The target was a heavy-metal-associated domain-containing protein from Candidatus Scalindua sp. Its binding site ran along a helix, through a short loop and onto a strand, with a second helix at the edge. The binder was an antibody Fv.

Target sequence: MLKQKNITVEITGMSCASCAQKIESAIGNAEGVSESIVNFATRKATVTGSVSAEEIHKIIEDLSYSVVKDEALAVSEESSSPS

Starting heavy and light chains: VH: QVQLVQSGAEVKKPGSSVKVSCKASGGTFSAHFIGWVRQAPGQGLEWVGSVDPFDGTTNYARKFQGRVTITADKSSNIAYMELTSLRFEDTAVYYCARANRGSGGFEERLYGKNFNVWGQGTTVTVSS VL: QSALTQPPSASGSPGQSVTISCTGTYNIELGDDSVSWYQQHAGKVPKLMIFEASLRRSGVPDRFSGSKSGNTASLTVSGLQAEDEADYYCSSYDDSLRELVFGGGTKLTVL

Here is the predicted structure of the unmutated complex.
Amino acid sequence: MLKQKNITVEITGMSCASCAQKIESAIGNAEGVSESIVNFATRKATVTGSVSAEEIHKIIEDLSYSVVKDEALAVSEESSSPS
Amino acid sequence: QVQLVQSGAEVKKPGSSVKVSCKASGGTFSAHFIGWVRQAPGQGLEWVGSVDPFDGTTNYARKFQGRVTITADKSSNIAYMELTSLRFEDTAVYYCARANRGSGGFEERLYGKNFNVWGQGTTVTVSS
Amino acid sequence: QSALTQPPSASGSPGQSVTISCTGTYNIELGDDSVSWYQQHAGKVPKLMIFEASLRRSGVPDRFSGSKSGNTASLTVSGLQAEDEADYYCSSYDDSLRELVFGGGTKLTVL
């Protein structure tokens, strides 16, 4: 059984809905990503797949946005320690 | 590890039909568009059509309208492409590929614009 | 004949830069959000490299860059390496036909 992770990150620097769509597309095109949803109103990305939080952060930062560092990253299936 | 695994090679006679399957694994099937792209020997890529597995909505290249049927079965995570009235020029490798559905602004025109996962291809040979 | 025109071939020596063009013909207006570039090595499946005209897929080397000016998109491969020898395809969505269109492909040879 392949393990999937559900990762939620909070993003700063999004000024419009098209920014959210750009981030969503970039994360969704990465290898190992099954689903990517970026909500402009909540400033959160929800990512499902076998991708690491570190790679998601890098994708967001490569687009010149920032990730809120205080939020815990969660592995939803069978829980593993964050950080 | 999203994967698309296609059915095996087919040899068909002119005038017959072929149905190629594409099984998605390692991801959420209904979160993506599935597109079909073919490549004749020594030729480039040609889009055939796409399906949204969420609601079954399809979009076909006009060249294939009337000869192609693309479907998706959410319960099995399998997409199908059926091409009828086969001609010699339909000899090609047929790929299925995944594109993200997206959540904003995309109405129905994002079918296949960013194919980020590809099946291994299914060779269809039309010969008498 | 594709409605997206690419040169059929391009070549360069290791370390040089090569630019491959993709121009919309007839009814295709290239939008920034609709242009993608695919790499296909001989005998392999295509691989998405660039999307939305200029965004590199995660893991694609930064020596691959995309741009668009007017109705022409460009893929530039700088610091050319032997493994860059492949076929390259652009694609775009034709809004008027509501179809995805691929360019005819460019065979890149590393000399």
């Amino acid at each position: 059984m392949l393990k999937q992770k559900n990762i939620t990150v909070e993003i700063t620097g999004m000024s419009c809905a098209s920014c959210a769509q750009k981030i969503e597309s970039a994360i969704g095109n990465a290898e190992g990503v099954s689903e990517s949803i970026v909500n402009f109103a909540t400033r959160k990305a929800t990512v499902t797949g076998s991708v690491s939080a570190e790679e998601i952060h890098k994708i967001i930062e490569d687009l010149s946005y920032s990730v809120v560092k205080d939020e815990a990253l969660a592995v939803s299936e069978e829980s593993s320690s964050p950080s | 590890q999203v994967q698309l695994v296609q059915s095996g090679a087919e040899v068909k006679k002119p005038g017959s039909s072929v149905k190629v399957s594409c099984k998605a694994s390692g991801g959420t099937f209904s979160a993506h568009f599935i597109g079909w792209v073919r490549q004749a020997p020594g030729q480039g890529l040609e889009w055939v059509g796409s399906v949204d597995p969420f609601d079954g909505t399809t979009n076909y290249a006009r060249k294939f309208q009337g000869r192609v049927t693309i479907t998706a079965d959410k319960s099995s995570n399998i997409a199908y492409m059926e091409l009828t009235s086969l001609r010699f020029e339909d000899t090609a490798v047929y790929y299925c590929a995944r594109a993200n559905r997206g959540s904003g602004g995309f109405e129905e025109r994002l079918y296949g614009k960013n194919f980020n996962v590809w099946g291994q291809g299914t060779t269809v040979t039309v010969s008498s | 004949q594709s409605a997206l025109t690419q040169p059929p071939s391009a070549s360069g020596s290791p370390g040089q830069s090569v630019t491959i063009s993709c121009t919309g013909t007839y009814n295709i207006e290239l939008g920034d959000d609709s242009v993608s570039w695919y790499q296909q090595h001989a005998g392999k499946v295509p691989k998405l490299m660039i999307f939305e005209a200029s965004l590199r897929r995660s893991g694609v080397p930064d020596r691959f860059s995309g741009s668009k000016s007017g109705n022409t998109a460009s893929l530039t491969v700088s610091g050319l390496q032997a493994e860059d020898e492949a076929d390259y395809y652009c694609s775009s969505y034709d809004d008027s036909l509501r179809e995805l269109v691929f360019g005819g492909g460019t065979k890149l040879t590393v000399l």

All structures and binding effects here came from computation, not measurement. Residues are numbered sequentially along each chain, not by an antibody scheme.

In the starting model, heavy CDR-H3 hydrogen-bonded to target E24, G28, N29 and V33, while CDR-H1 reached target S34 on the strand. Light CDR-L2 and nearby framework residues lay against the helices.

The first step was A to I at heavy position 31, where the CDR-H1 alanine grazed target E35. Following this mutation, the complex was predicted to be less stable. No reliable pose emerged to show why, though a branched, greasy side chain may have suited this acidic neighbor poorly.

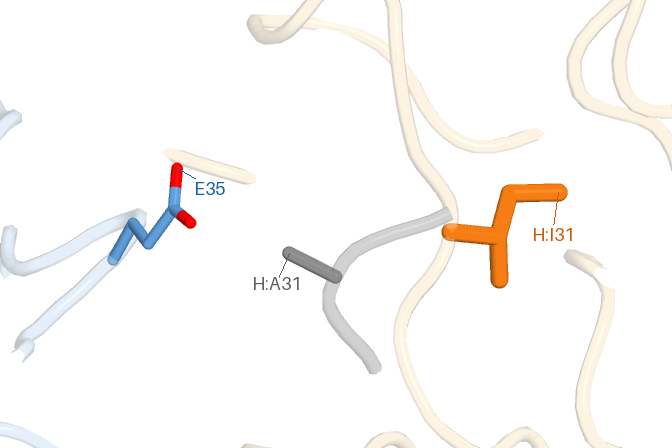
Heavy A to I at position 31 is laid onto the earlier pose near target E35, with the old side chain gray, the new one orange and the target blue. The close-ups each come from a single predicted structure, whose polar contacts are dashed; the text counts only contacts that most of the models share.

Next came F to L at light position 51, a framework residue resting against target S25, A26 and N29. Checked in silico, it looked like a downgrade. The variant could not be placed with confidence, but leucine probably covered the helix less well than the flat ring.

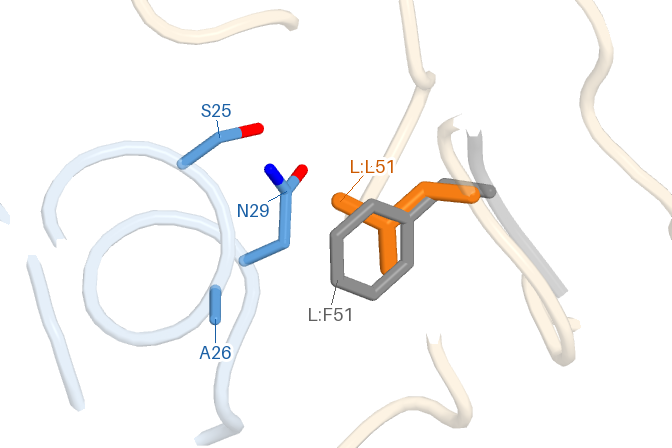
Light F to L at position 51, with target S25, A26 and N29.

Step three was G to K at heavy position 104 in CDR-H3, where glycine scarcely reached target Q21. The variant showed improved predicted binding and became the current lead. Lysine lay against Q21, its long side chain apparently spanning a gap that glycine had left open.

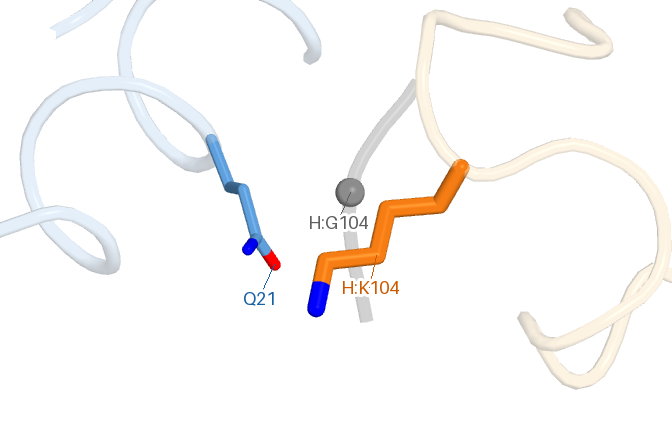
Heavy G to K at position 104, with target Q21.

Step four was K to Q at heavy position 113, a CDR-H3 lysine with no lasting target contact. Carrying it, the binder was expected to be weaker than the current lead. Glutamine also stayed clear. Contacts formed elsewhere with target N29 and A30, but others with E24, S34 and E35 were lost, suggesting that the lysine helped position the loops.

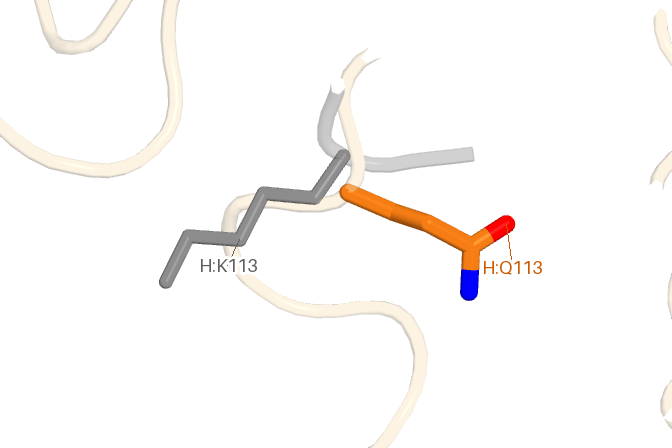
Heavy K to Q at position 113, with no target residue close enough to draw.

Step five paired two heavy mutations, G to D at position 26 and N to P at position 114. The glycine had brushed target Q4 and S34, and the asparagine target S25 and N29. The computed outcome was a gain in binding, and both were kept. Heavy D26 hydrogen-bonded to target S34, while heavy T28 lost its backbone bond to that serine. Heavy P114 only skimmed target N29, though it may have stiffened CDR-H3. This step alone could not divide the credit.

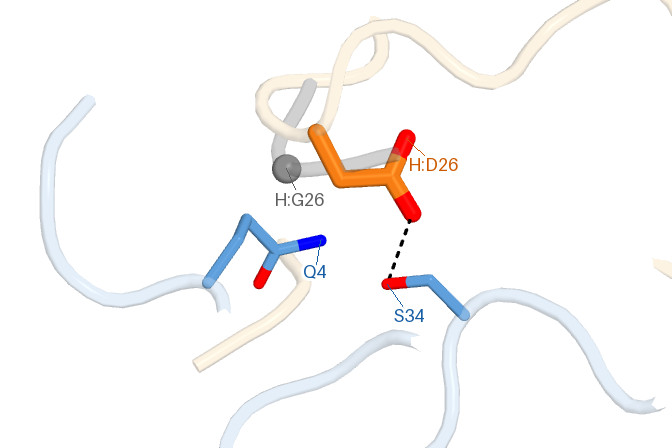
Heavy G to D at position 26, with target Q4 and S34.

Step six combined R to Y at heavy position 98, by then only grazing target V33 and S34, with F to L at light position 51, over target S25, A26 and N29. Predicted affinity fell sharply against the current lead. Tyrosine found no steady contact, leucine missed target A26, and heavy N100 and N116 lost contacts with target G28. Both mutations may have loosened the hold on the helix.

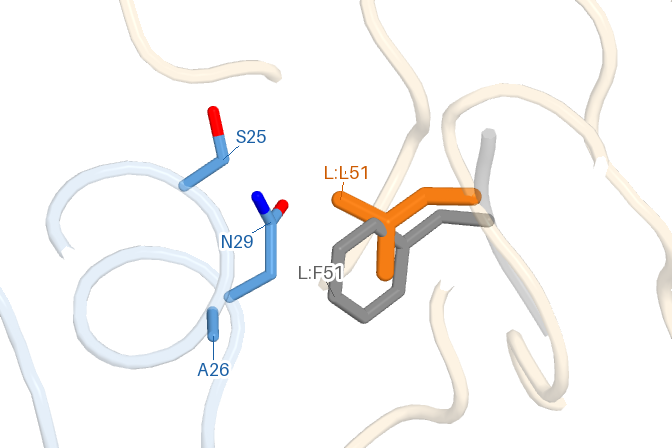
Light F to L at position 51, with target S25, A26 and N29.

Step seven was L to I at light position 55, where CDR-L2 leaned on target K22. The modelled complex was about equally stable, so the current lead stood. Isoleucine made the same contact, as seemed reasonable for a side chain of equal size and similar chemistry.

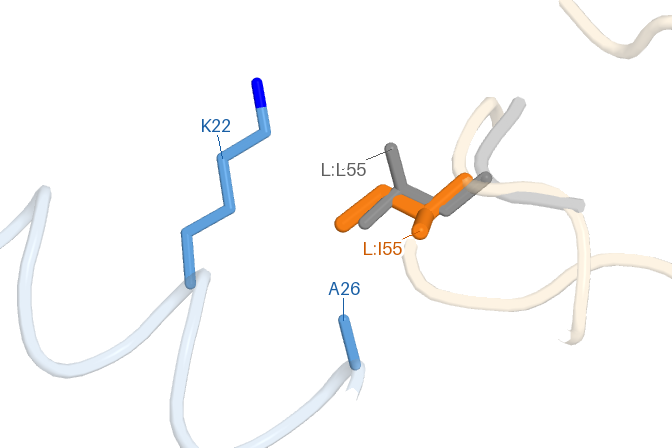
Light L to I at position 55, with target K22 and A26.

Step eight joined T to A at heavy position 58 with E to V at light position 99. Neither original residue touched the target consistently. In silico, the pair looked like an upgrade, and both entered the current lead. The new residues also stayed off the target, but heavy K104 gained a hydrogen bond to target Q21. The benefit was presumably indirect and could not be assigned to either mutation.

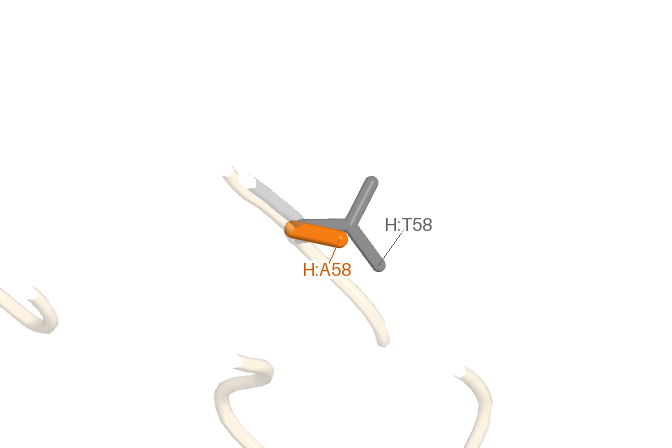
Heavy T to A at position 58, with no target residue close enough to draw.

Step nine was D to G at heavy position 26, reverting the aspartate that bonded to target S34. The variant showed reduced binding in the model. Glycine merely brushed target Q4 and S34, and CDR-H3 lost packing on target I37 and its bond to Q21. This isolated the aspartate's contribution, which probably came from anchoring CDR-H1 to the strand.

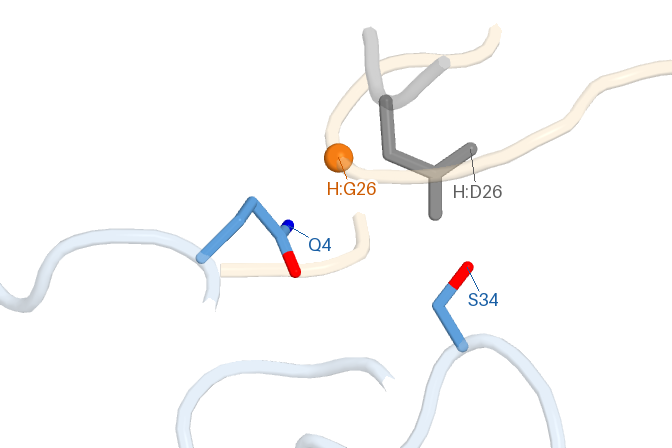
Heavy D to G at position 26, with target Q4 and S34.

Step ten applied K to Q at heavy position 113 to the current lead, whose lysine still had no steady target contact. The result was predicted to be a much weaker binder. Glutamine grazed target S25, while heavy S103 left target I37 and heavy K104 lost its bond to target Q21. Again, the lysine seemed to support the loop indirectly.

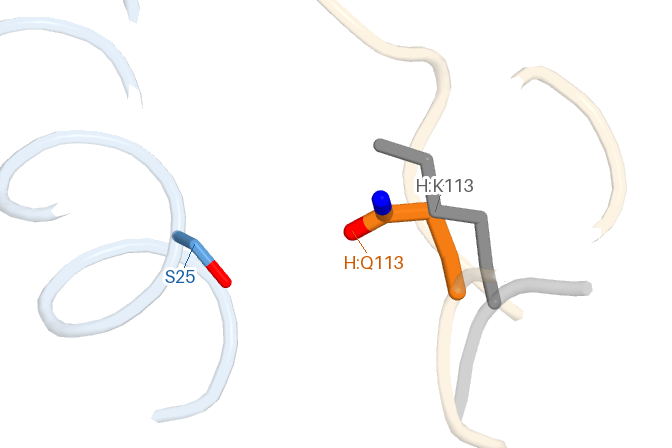
Heavy K to Q at position 113, with target S25.

Step eleven coupled K to Q at heavy position 113, off the target, with L to I at light position 55, against target K22. The modelled outcome was a loss of binding. Isoleucine kept its contact and glutamine skimmed target S25, but heavy-chain packing on target S34, E35 and I37 disappeared. Given the single mutations, glutamine was the likelier cause.

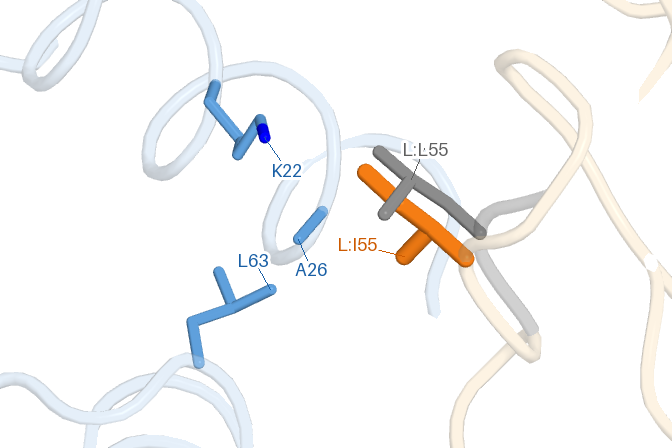
Light L to I at position 55, with target K22, A26 and L63.

Step twelve made two heavy mutations, D to G at position 26, the partner of target S34, and K to Q at position 113, which had no steady partner. Computed affinity dropped far below that of the current lead. The new residues hardly reached target S34 and S25, the pose shifted, and heavy S103 lost its backbone bond to target E24 and its packing on I37. Each mutation had hurt alone, so both probably contributed.

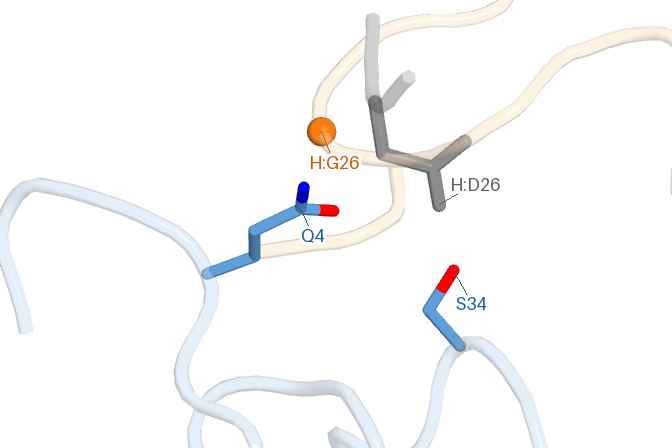
Heavy D to G at position 26, with target Q4 and S34.

Step thirteen brought A to R at heavy position 31, by then nestled against target E35, and L to I at light position 55, on target K22. Afterward, the predicted complex was less stable. Arginine formed a salt bridge with target E35 and isoleucine held its contact, but CDR-H3 lost its packing on target I37 and its bond to Q21. Since the light mutation had been neutral alone, extra bulk at heavy position 31 was the likelier problem.

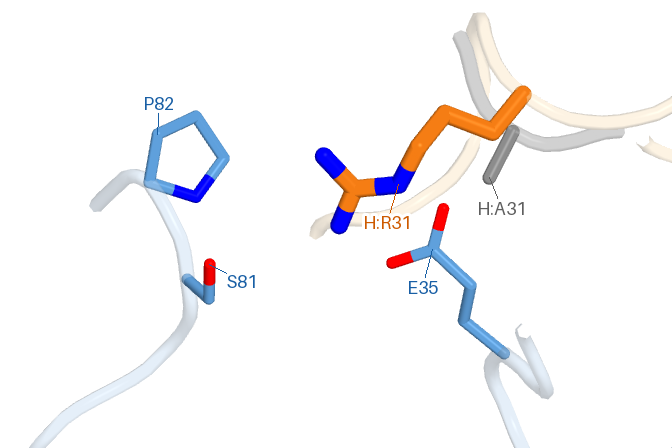
Heavy A to R at position 31, with target E35, S81 and P82.

Step fourteen changed D to Q at heavy position 26 and N to Y at heavy position 116. The aspartate had bonded to target S34, and the asparagine to target N29 and the G28 backbone. Computationally, this looked like a downgrade. Glutamine only brushed target Q4, while tyrosine rested on target N29 and bonded to the V33 backbone. The new bond apparently did not repay those given up.

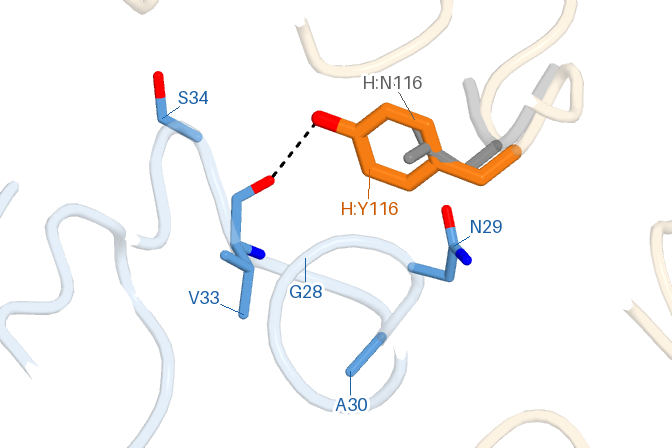
Heavy N to Y at position 116, with target G28, N29 and V33.

Step fifteen paired N to F at heavy position 100 with R to Q at light position 57. These residues had bonded to the backbones of target G28 and N29, respectively. The variant showed greatly reduced predicted binding. Glutamine kept its bond, and phenylalanine spread over target E24, S25, G28 and S36. However, the ring could not replace asparagine's hydrogen bond, and heavy D26 and H32 lost theirs to target S34, perhaps because its bulk displaced CDR-H1.

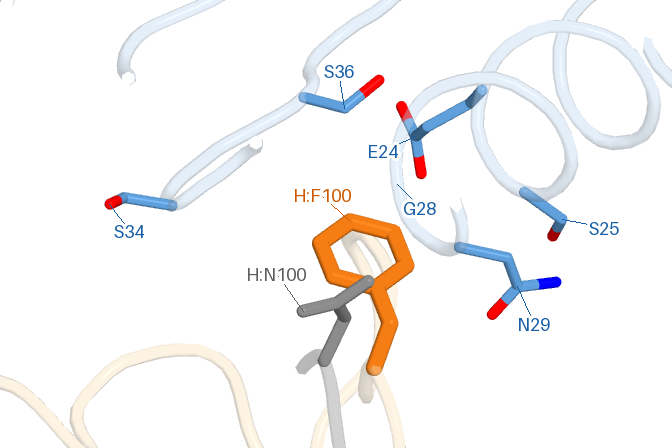
Heavy N to F at position 100, with target E24, S25, G28 and S36.

Step sixteen combined F to L at heavy position 54, which had no steady target contact, with G to L at heavy position 102, which skimmed target E24 and I37. The binder was expected to be weaker than the current lead. Heavy L54 stayed off the target, while heavy L102 pressed against target Q21 and heavy K104 lost its bond there. The leucine may have crowded the lysine, although neither mutation was tested alone.

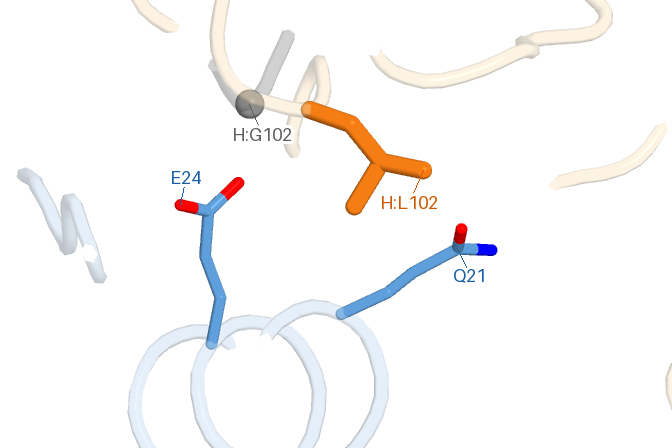
Heavy G to L at position 102, with target Q21 and E24.

Step seventeen was D to L at heavy position 26, bonded to target S34, plus F to Q at light position 51, covering target S25, A26 and N29. The predicted outcome was a large loss of binding. There was no trustworthy pose to inspect, but leucine's side chain could not hydrogen-bond, and glutamine was probably a poor substitute for an aromatic face.

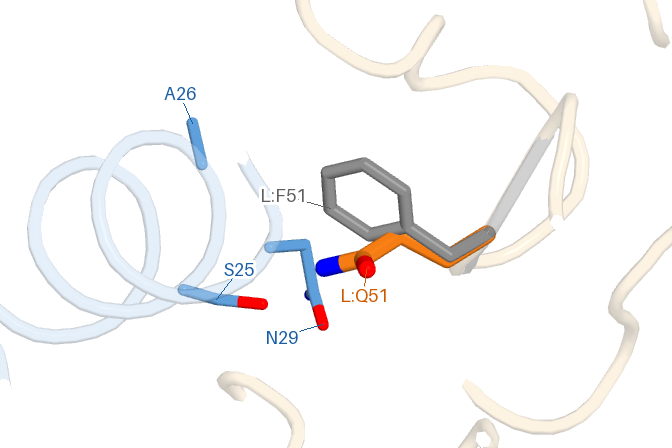
Light F to Q at position 51, laid onto the earlier pose with target S25, A26 and N29.

Step eighteen made two light mutations, E to Y at position 52 and R to H at position 57, replacing residues bonded to target S25 and the N29 backbone. Modelled affinity decreased steeply relative to the current lead. The pose was too uncertain to explain this, though rigid rings may have missed bonds that the flexible side chains could reach.

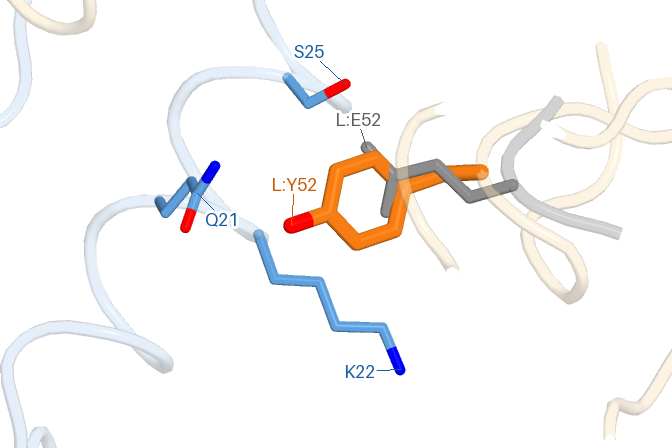
Light E to Y at position 52, with target Q21, K22 and S25.

The best design was the one from step eight. Its heavy chain carried G to D at position 26, T to A at position 58, G to K at position 104 and N to P at position 114, and its light chain carried E to V at position 99. It was predicted to bind far better than the start, with moderate confidence in the interface.

Final sequences: VH: QVQLVQSGAEVKKPGSSVKVSCKASDGTFSAHFIGWVRQAPGQGLEWVGSVDPFDGTANYARKFQGRVTITADKSSNIAYMELTSLRFEDTAVYYCARANRGSKGFEERLYGKPFNVWGQGTTVTVSS VL: QSALTQPPSASGSPGQSVTISCTGTYNIELGDDSVSWYQQHAGKVPKLMIFEASLRRSGVPDRFSGSKSGNTASLTVSGLQAEDEADYYCSSYDDSLRVLVFGGGTKLTVL

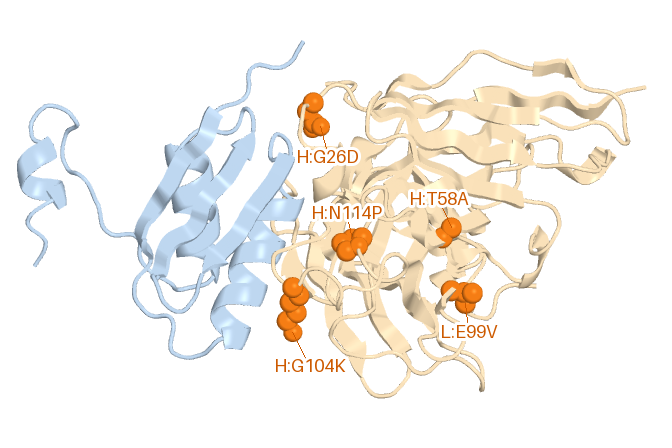
The whole final complex, with the target pale blue, the binder pale orange and the side chains that differ from the start as orange spheres.

Overall, the predictions favored compact polar side chains where the target's helix gave way to its strand: asparagines at heavy positions 100 and 116 for target G28 and N29, and aspartate at heavy position 26, alongside heavy H32, for target S34. Along the helix, they favored a long lysine at heavy position 104 for target Q21 and an aromatic ring at light position 51, with either leucine or isoleucine at light position 55. The best model also kept hydrogen bonds from heavy S103, light E52 and light R57 to target E24, S25 and N29, respectively.

The predictions argued against bulk at heavy position 31 and against trading heavy K113 for glutamine, even though that lysine had no steady target contact. Less firmly, because those mutations came in pairs, they disfavored enlarging heavy G102 or replacing hydrogen-bonding residues with rings. A new contact tended not to help when it cost the existing ones at target Q21, S34 or I37.